# Side-chain swaps in a minibinder against a Burkholderiaceae cellulose synthase

A site built mostly from β-strands poses a mixed chemical problem: a binder has to cover nonpolar side chains without burying the nearby charges and backbone groups unpaired. An 84-residue minibinder was varied against such a site on a cellulose synthase from Burkholderiaceae, whose sequence here may represent a single domain. All structures and binding effects were predicted by computation, and none was measured.

Target sequence: MAKQKLTILAIASTSGISKKSGLPFEIRTAHCVLTQHSEAGGEQVVVGTINLPREFKDIQPGDYLAEFSFGMGYGQDQGRLVPQIVSLSAFGAAKPQPKAA

Starting binder sequence: SKKELLRGDLHRSIRVLREQGETFSPNDWRALASILRAEAMVQGPKGARFLRDLADIIDQRVAEGEIDIEELVRRMEDFLRRNQ

In silico complex, binder last:
């Protein structure tokens, strides 16, 4: 699958203690612009959010080439295929993110 | 620092608006306004007020069907100049 341009504009983090489980949680959400290449020669964009897996905990806002796979959604998306970030490679001015490990 | 992060975020937003803003749907604009409000929650008073005001303007222009990308860019550029 070809890599796609993902511009992360901001990262929001929500953390706390789950009242149901008593365990800490953190949800990191990238607010981003996904640019898709069209065979018609134009660029198509979608502004939205995607969760950042823990492997990408040190990602900063910037421009990336992203690879996606589809996985099973959770919670309200259970039973649906949703995109998941598999890789992020910085380009332009952004520094490469540290790998998990 | 918060100021350095905000400056970077605004420069990226300006670039995106200039290059791709003409292709934004109303939902894309609403998502951008939400992003600006989320960032305002972690900024200092001046940055937070600017971001919330900008998000309000975007929502108003979306409701009117009258987004002016150059107005939005000028507002961000003015903020950057005043808050070096």
């Amino acid at each position: 699958m070809a890599k796609q341009k993902l511009t992360i504009l901001a990262i929001a983090s929500t953390s706390g203690i789950s009242k149901k489980s008593g365990l800490p949680f953190e949800i990191r959400t990238a607010h981003c612009v996904l640019t898709q290449h069209s065979e018609a020669g134009g660029e198509q964009v979608v502004v939205g959010t995607i969760n950042l897996p823990r492997e990408f905990k040190d990602i900063q806002p910037g421009d990336y080439l992203a690879e996606f796979s589809f996985g099973m959604g959770y919670g309200q998306d259970q039973g649906r295929l949703v995109p998941q970030i598999v890789s992020l490679s910085a380009f332009g001015a952004a520094k490469p993110q540290p790998k998990a490990a | 620092s918060k100021k350095e992060l905000l400056r970077g975020d605004l420069h990226r937003s300006i670039r995106v608006l200039r290059e791709q803003g003409e292709t934004f749907s109303p939902n894309d604009w609403r998502a951008l306004a939400s992003i600006l409000r989320a960032e305002a929650m972690v900024q200092g008073p001046k940055g937070a007020r600017f971001l919330r005001d900008l998000a309000d303007i975007i929502d108003q222009r979306v409701a009117e069907g009258e987004i002016d990308i150059e107005e939005l860019v000028r507002r961000m550029e003015d903020f950057l100049r005043r808050n070096q």

The starting binder, which could not be placed reliably on the target, served as the first running best. Every swap was made in the binder, and each design was compared with the running best from which it came.

(1) Thr23 to Leu gave a far better predicted binder and was carried forward. The binder now adopted a well-defined pose, with Leu23, at the end of helix 1, resting against target Glu43 and Val45. The longer, nonpolar side chain probably covered the valine and the aliphatic part of the glutamate better than threonine could.

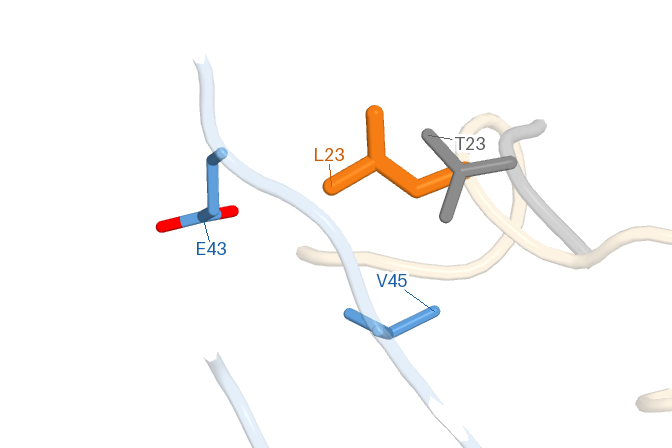
Thr23 to Leu beside target Glu43 and Val45, with the old side chain in gray, the new one in orange and target residues in blue. The close-ups each come from a single predicted structure, whose polar contacts are dashed; only those that persist from model to model count as bonds in the text.

(2) Arg15 to Pro was predicted to be deleterious. This helix 1 position lost its salt bridge to target Asp63, and the pose shifted, with binder Asp9 meeting target Pro61. Proline lacks both a charge and a backbone amide hydrogen, so helix distortion may have added to the loss.

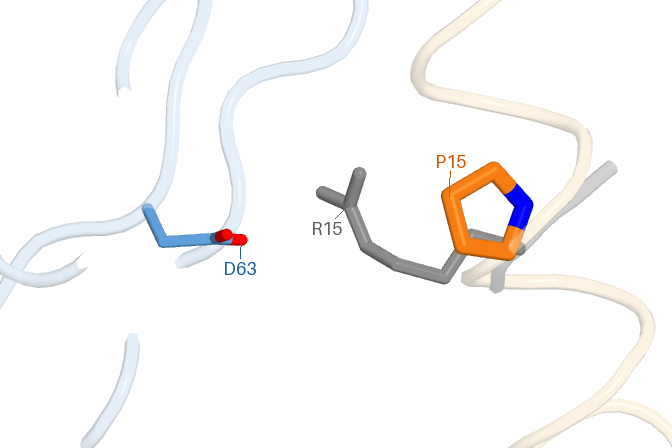
Arg15 to Pro, shown with target Asp63.

(3) Phe24 to Val ranked far worse. From the loop after helix 1, the phenylalanine had lain against target Val45 and Val47, whereas the variant had no dependable placement. Valine, though nonpolar, was probably too short to span that patch.

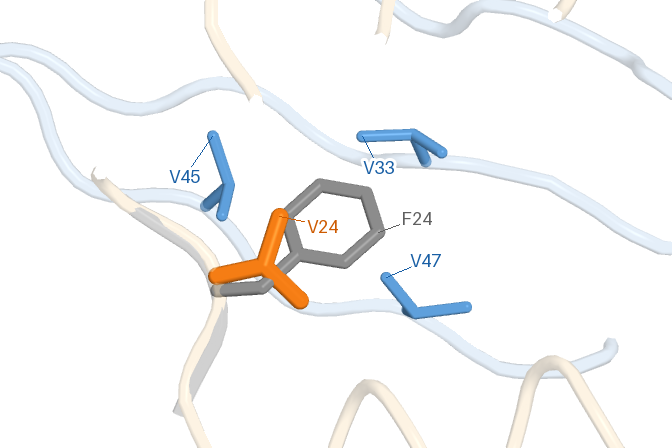
Phe24 to Val, laid onto the earlier pose, with target Val33, Val45 and Val47.

(4) Arg12 to Phe lowered predicted affinity. In helix 1, the arginine had contacted target Thr7, Leu9, Pro61 and Gly62 and hydrogen-bonded to the Pro61 backbone. The ring kept much of this packing but exchanged Pro61 for Asp63, while binder Phe24 gained contact with target Val33. These gains apparently did not repay the lost hydrogen bond and charge.

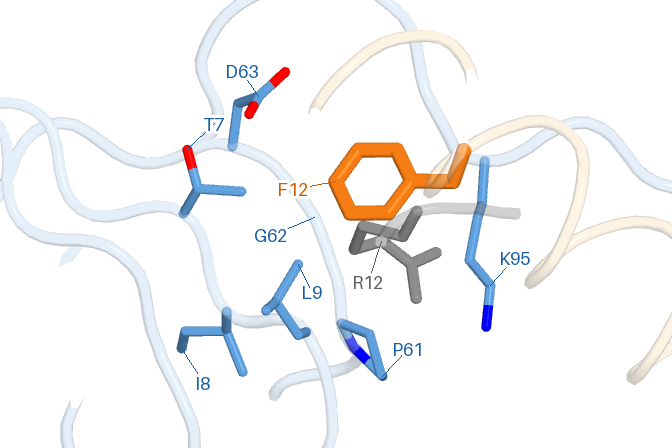
Arg12 to Phe among target residues including Thr7, Leu9, Pro61, Gly62 and Asp63.

(5) Ala31 to Leu was expected to hurt binding severely. The alanine, in helix 2, had sat against target Val47, and with leucine the binding mode became uncertain. A bulky, branched side chain may have fitted poorly where the helix approached the strand.

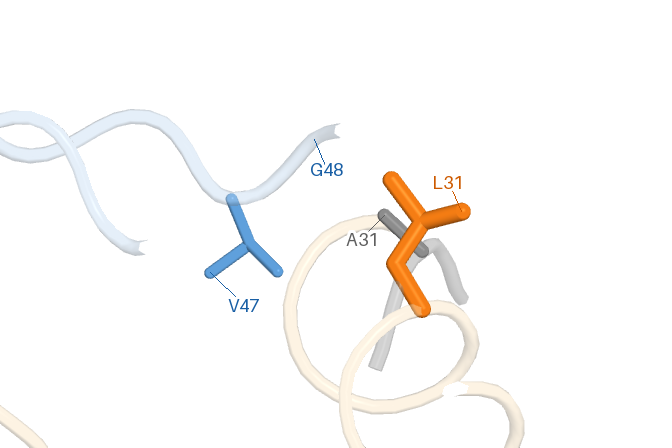
Ala31 to Leu near target Val47 and Gly48.

(6) Val16 to Trp produced a far poorer predicted binder. The valine, in helix 1, had only grazed target Thr7, Leu9 and Val33, yet enlarging it left no reliable model of the complex. Light contact evidently did not imply room for an indole ring.

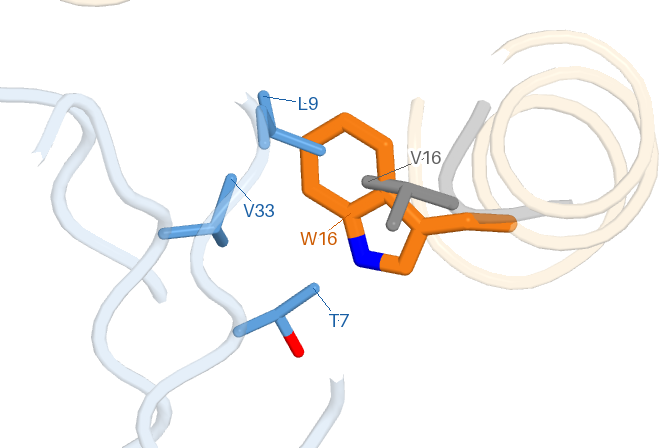
Val16 to Trp, superimposed on the earlier pose, with target Thr7, Leu9 and Val33.

(7) With Phe24 to Asn, predicted affinity was much lower. Without the ring that had covered target Val45 and Val47, the binder could not be positioned with confidence. A small polar amide was presumably a poor partner for these nonpolar side chains.

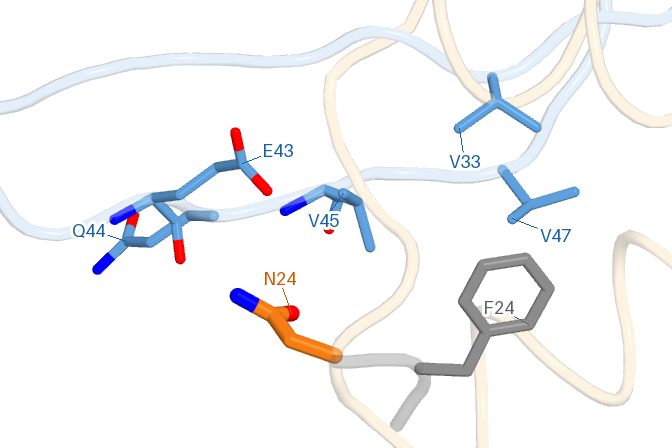
Phe24 to Asn, laid onto the earlier pose, with target Val33, Glu43, Gln44, Val45 and Val47.

(8) Phe24 to Thr was predicted to be strongly deleterious. Contact with target Val45 and Val47 again gave way to an uncertain pose. Since nonpolar valine had also fared badly, the common fault appeared to be loss of the ring's reach and surface, rather than polarity alone.

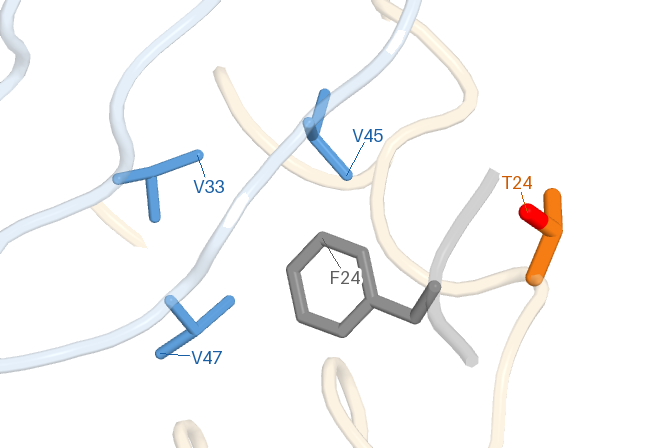
Phe24 to Thr, overlaid on the earlier pose, with target Val33, Val45 and Val47.

(9) Asp28 to Ile ranked far worse. The aspartate, in helix 2, had both touched target Val47 and hydrogen-bonded to its backbone, and the variant lacked a trustworthy pose. An isoleucine side chain cannot form that bond, which may have helped hold the helix in register with the strand.

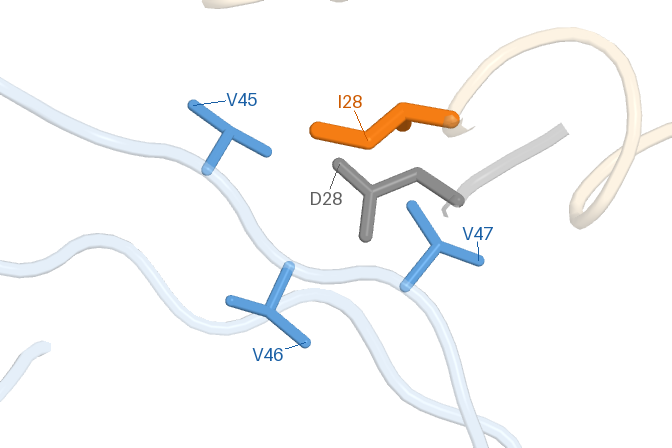
Asp28 to Ile alongside target Val45, Val46 and Val47.

(10) Leu23 to Arg made a poorer predicted binder. Arginine stayed against target Glu43 and formed a salt bridge with it but lost target Val45, while binder Val16 settled against target Thr7. Covering the valine seemed to be worth more than the added charge pair.

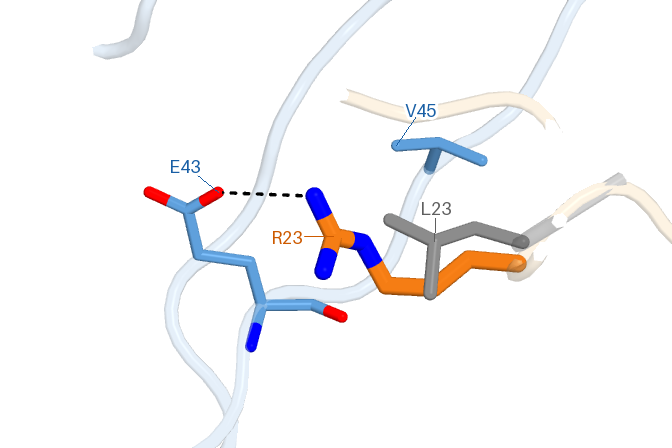
Leu23 to Arg with target Glu43 and Val45.

(11) Asp9 to Asn was predicted to be neutral and was not kept. In helix 1, the aspartate had only brushed target Leu9 and Pro61. Asparagine hydrogen-bonded to the Leu9 backbone, but binder Arg12 lost its packing against target Thr7 and Leu9, so gain and loss may have cancelled.

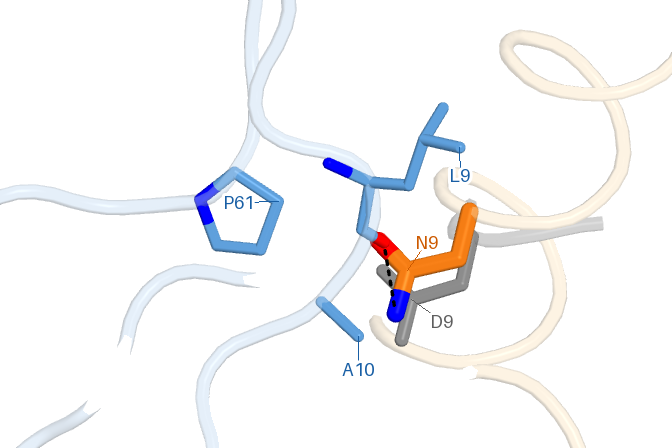
Asp9 to Asn near target Leu9, Ala10 and Pro61.

(12) Leu5 to Arg gave higher predicted affinity, and this design became the running best. The leucine, early in helix 1, had made no consistent target contact, whereas arginine hydrogen-bonded to the backbone of target Ile11. This bond, within reach of a long and flexible donor, apparently outweighed the packing that binder Arg12 lost with target Thr7, Leu9 and Gly62.

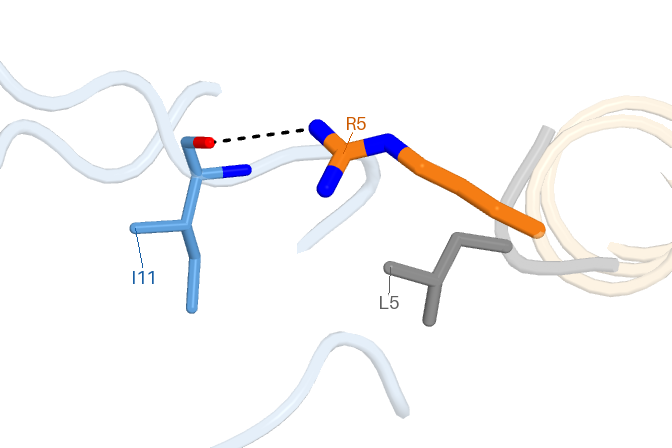
Leu5 to Arg, shown with target Ile11.

(13) Gln20 to Trp was expected to hurt greatly. The glutamine, in helix 1, had hydrogen-bonded to target Thr35 while touching Val45. Tryptophan contacted both, as well as target Glu43, but the bond was gone. That loss, the added bulk or both could have accounted for the result.

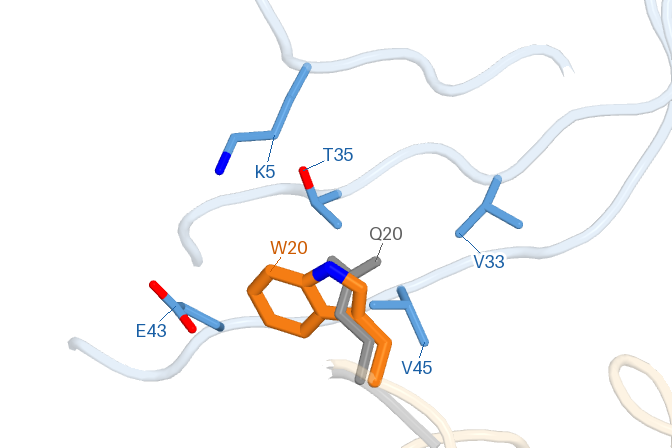
Gln20 to Trp among target Lys5, Val33, Thr35, Glu43 and Val45.

(14) Ala31 to Leu, now made in the binder carrying Arg5, again ranked far worse. The alanine had still touched target Val47, and leucine once more left the pose unresolved. The extra hydrogen bond from helix 1 evidently could not offset the change in helix 2.

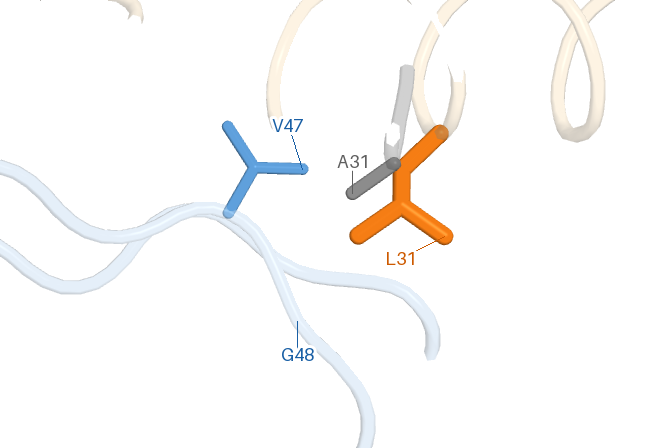
Ala31 to Leu beside target Val47 and Gly48.

(15) Asp9 to Phe was predicted to be highly beneficial and was retained in the running best. Where aspartate had merely skimmed target Leu9, the ring lay against both Leu9 and Ala10. Binder Arg12 also regained target Leu9, and binder Val16 engaged target Val33. Because removing the charge with asparagine had changed little in an earlier background, added nonpolar surface was the likelier cause.

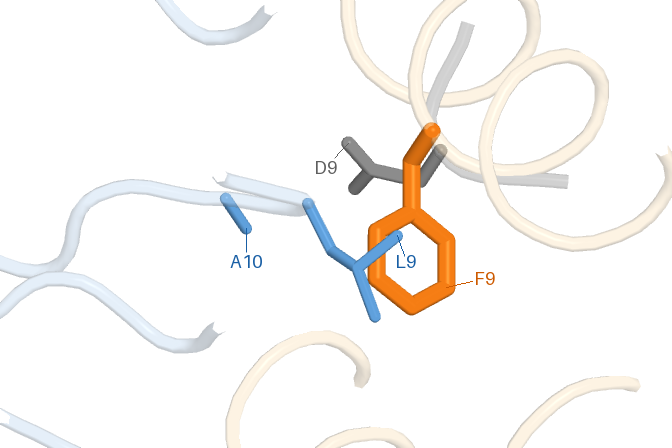
Asp9 to Phe with target Leu9 and Ala10.

(16) Ala31 to Gln left predicted affinity about the same, and alanine was kept. Glutamine preserved the contact with target Val47. Size alone therefore did not explain the leucine results; glutamine, polar and more adaptable in shape, may have turned its tip toward solvent.

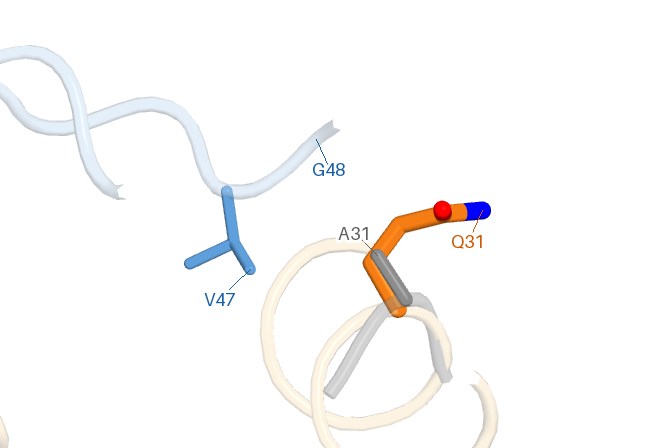
Ala31 to Gln near target Val47 and Gly48.

(17) Val16 to Phe yielded a much poorer predicted binder. Valine had fitted against target Thr7 and Val33, but phenylalanine kept only Val33, and binder Gln20 gained a hydrogen bond to target Glu43. Together with the tryptophan swap here, this suggested a space too confined for an aromatic ring.

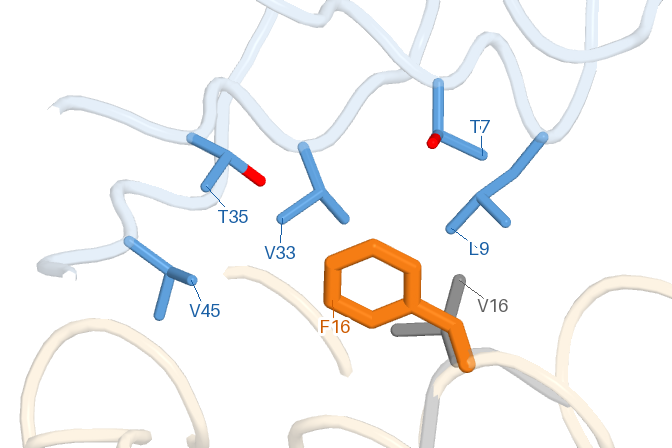
Val16 to Phe among target Thr7, Leu9, Val33, Thr35 and Val45.

The best design overall combined Thr23 to Leu, Leu5 to Arg and Asp9 to Phe. It ranked far better than the start and had a confidently predicted interface.

Final binder sequence: SKKERLRGFLHRSIRVLREQGELFSPNDWRALASILRAEAMVQGPKGARFLRDLADIIDQRVAEGEIDIEELVRRMEDFLRRNQ

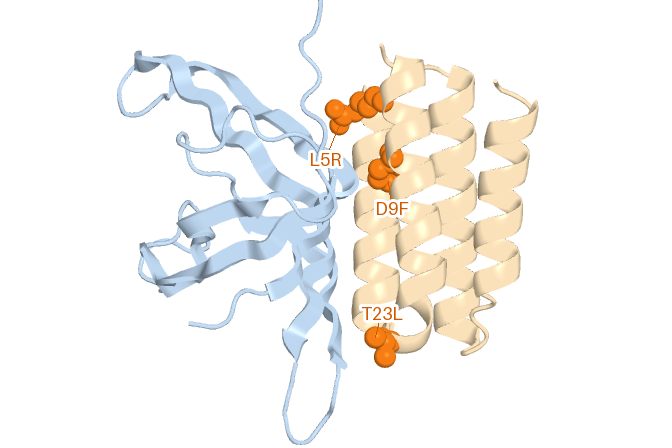
The whole final complex, with the target in pale blue, the binder in pale orange and the side chains that differ from the start as orange spheres.

The predictions favored nonpolar cover for the target's exposed strand side chains: an aromatic ring at binder position 9 over target Leu9 and Ala10, leucine at 23 against target Glu43 and Val45, and phenylalanine at 24 across target Val45 and Val47. More confined positions suited compact residues, namely valine at 16 and alanine at 31, although the latter tolerated glutamine.

They also favored polar side chains wherever these had a specific partner. Binder Arg5, Arg12 and Asp28 hydrogen-bonded to the target backbone at Ile11, Leu9 and Val47, respectively, in the final model. Binder Gln20 bonded to target Thr35, and binder Arg15 paired with target Asp63. Binder Glu19 formed a salt bridge with target Lys5 and binder Ile35 touched target His31, but neither was varied.

The predictions disfavored small residues at binder position 24, aromatic rings at 16, leucine at 31, arginine at 23 and proline at 15, as well as trading the hydrogen bonds at 12, 20 or 28 for hydrophobic bulk.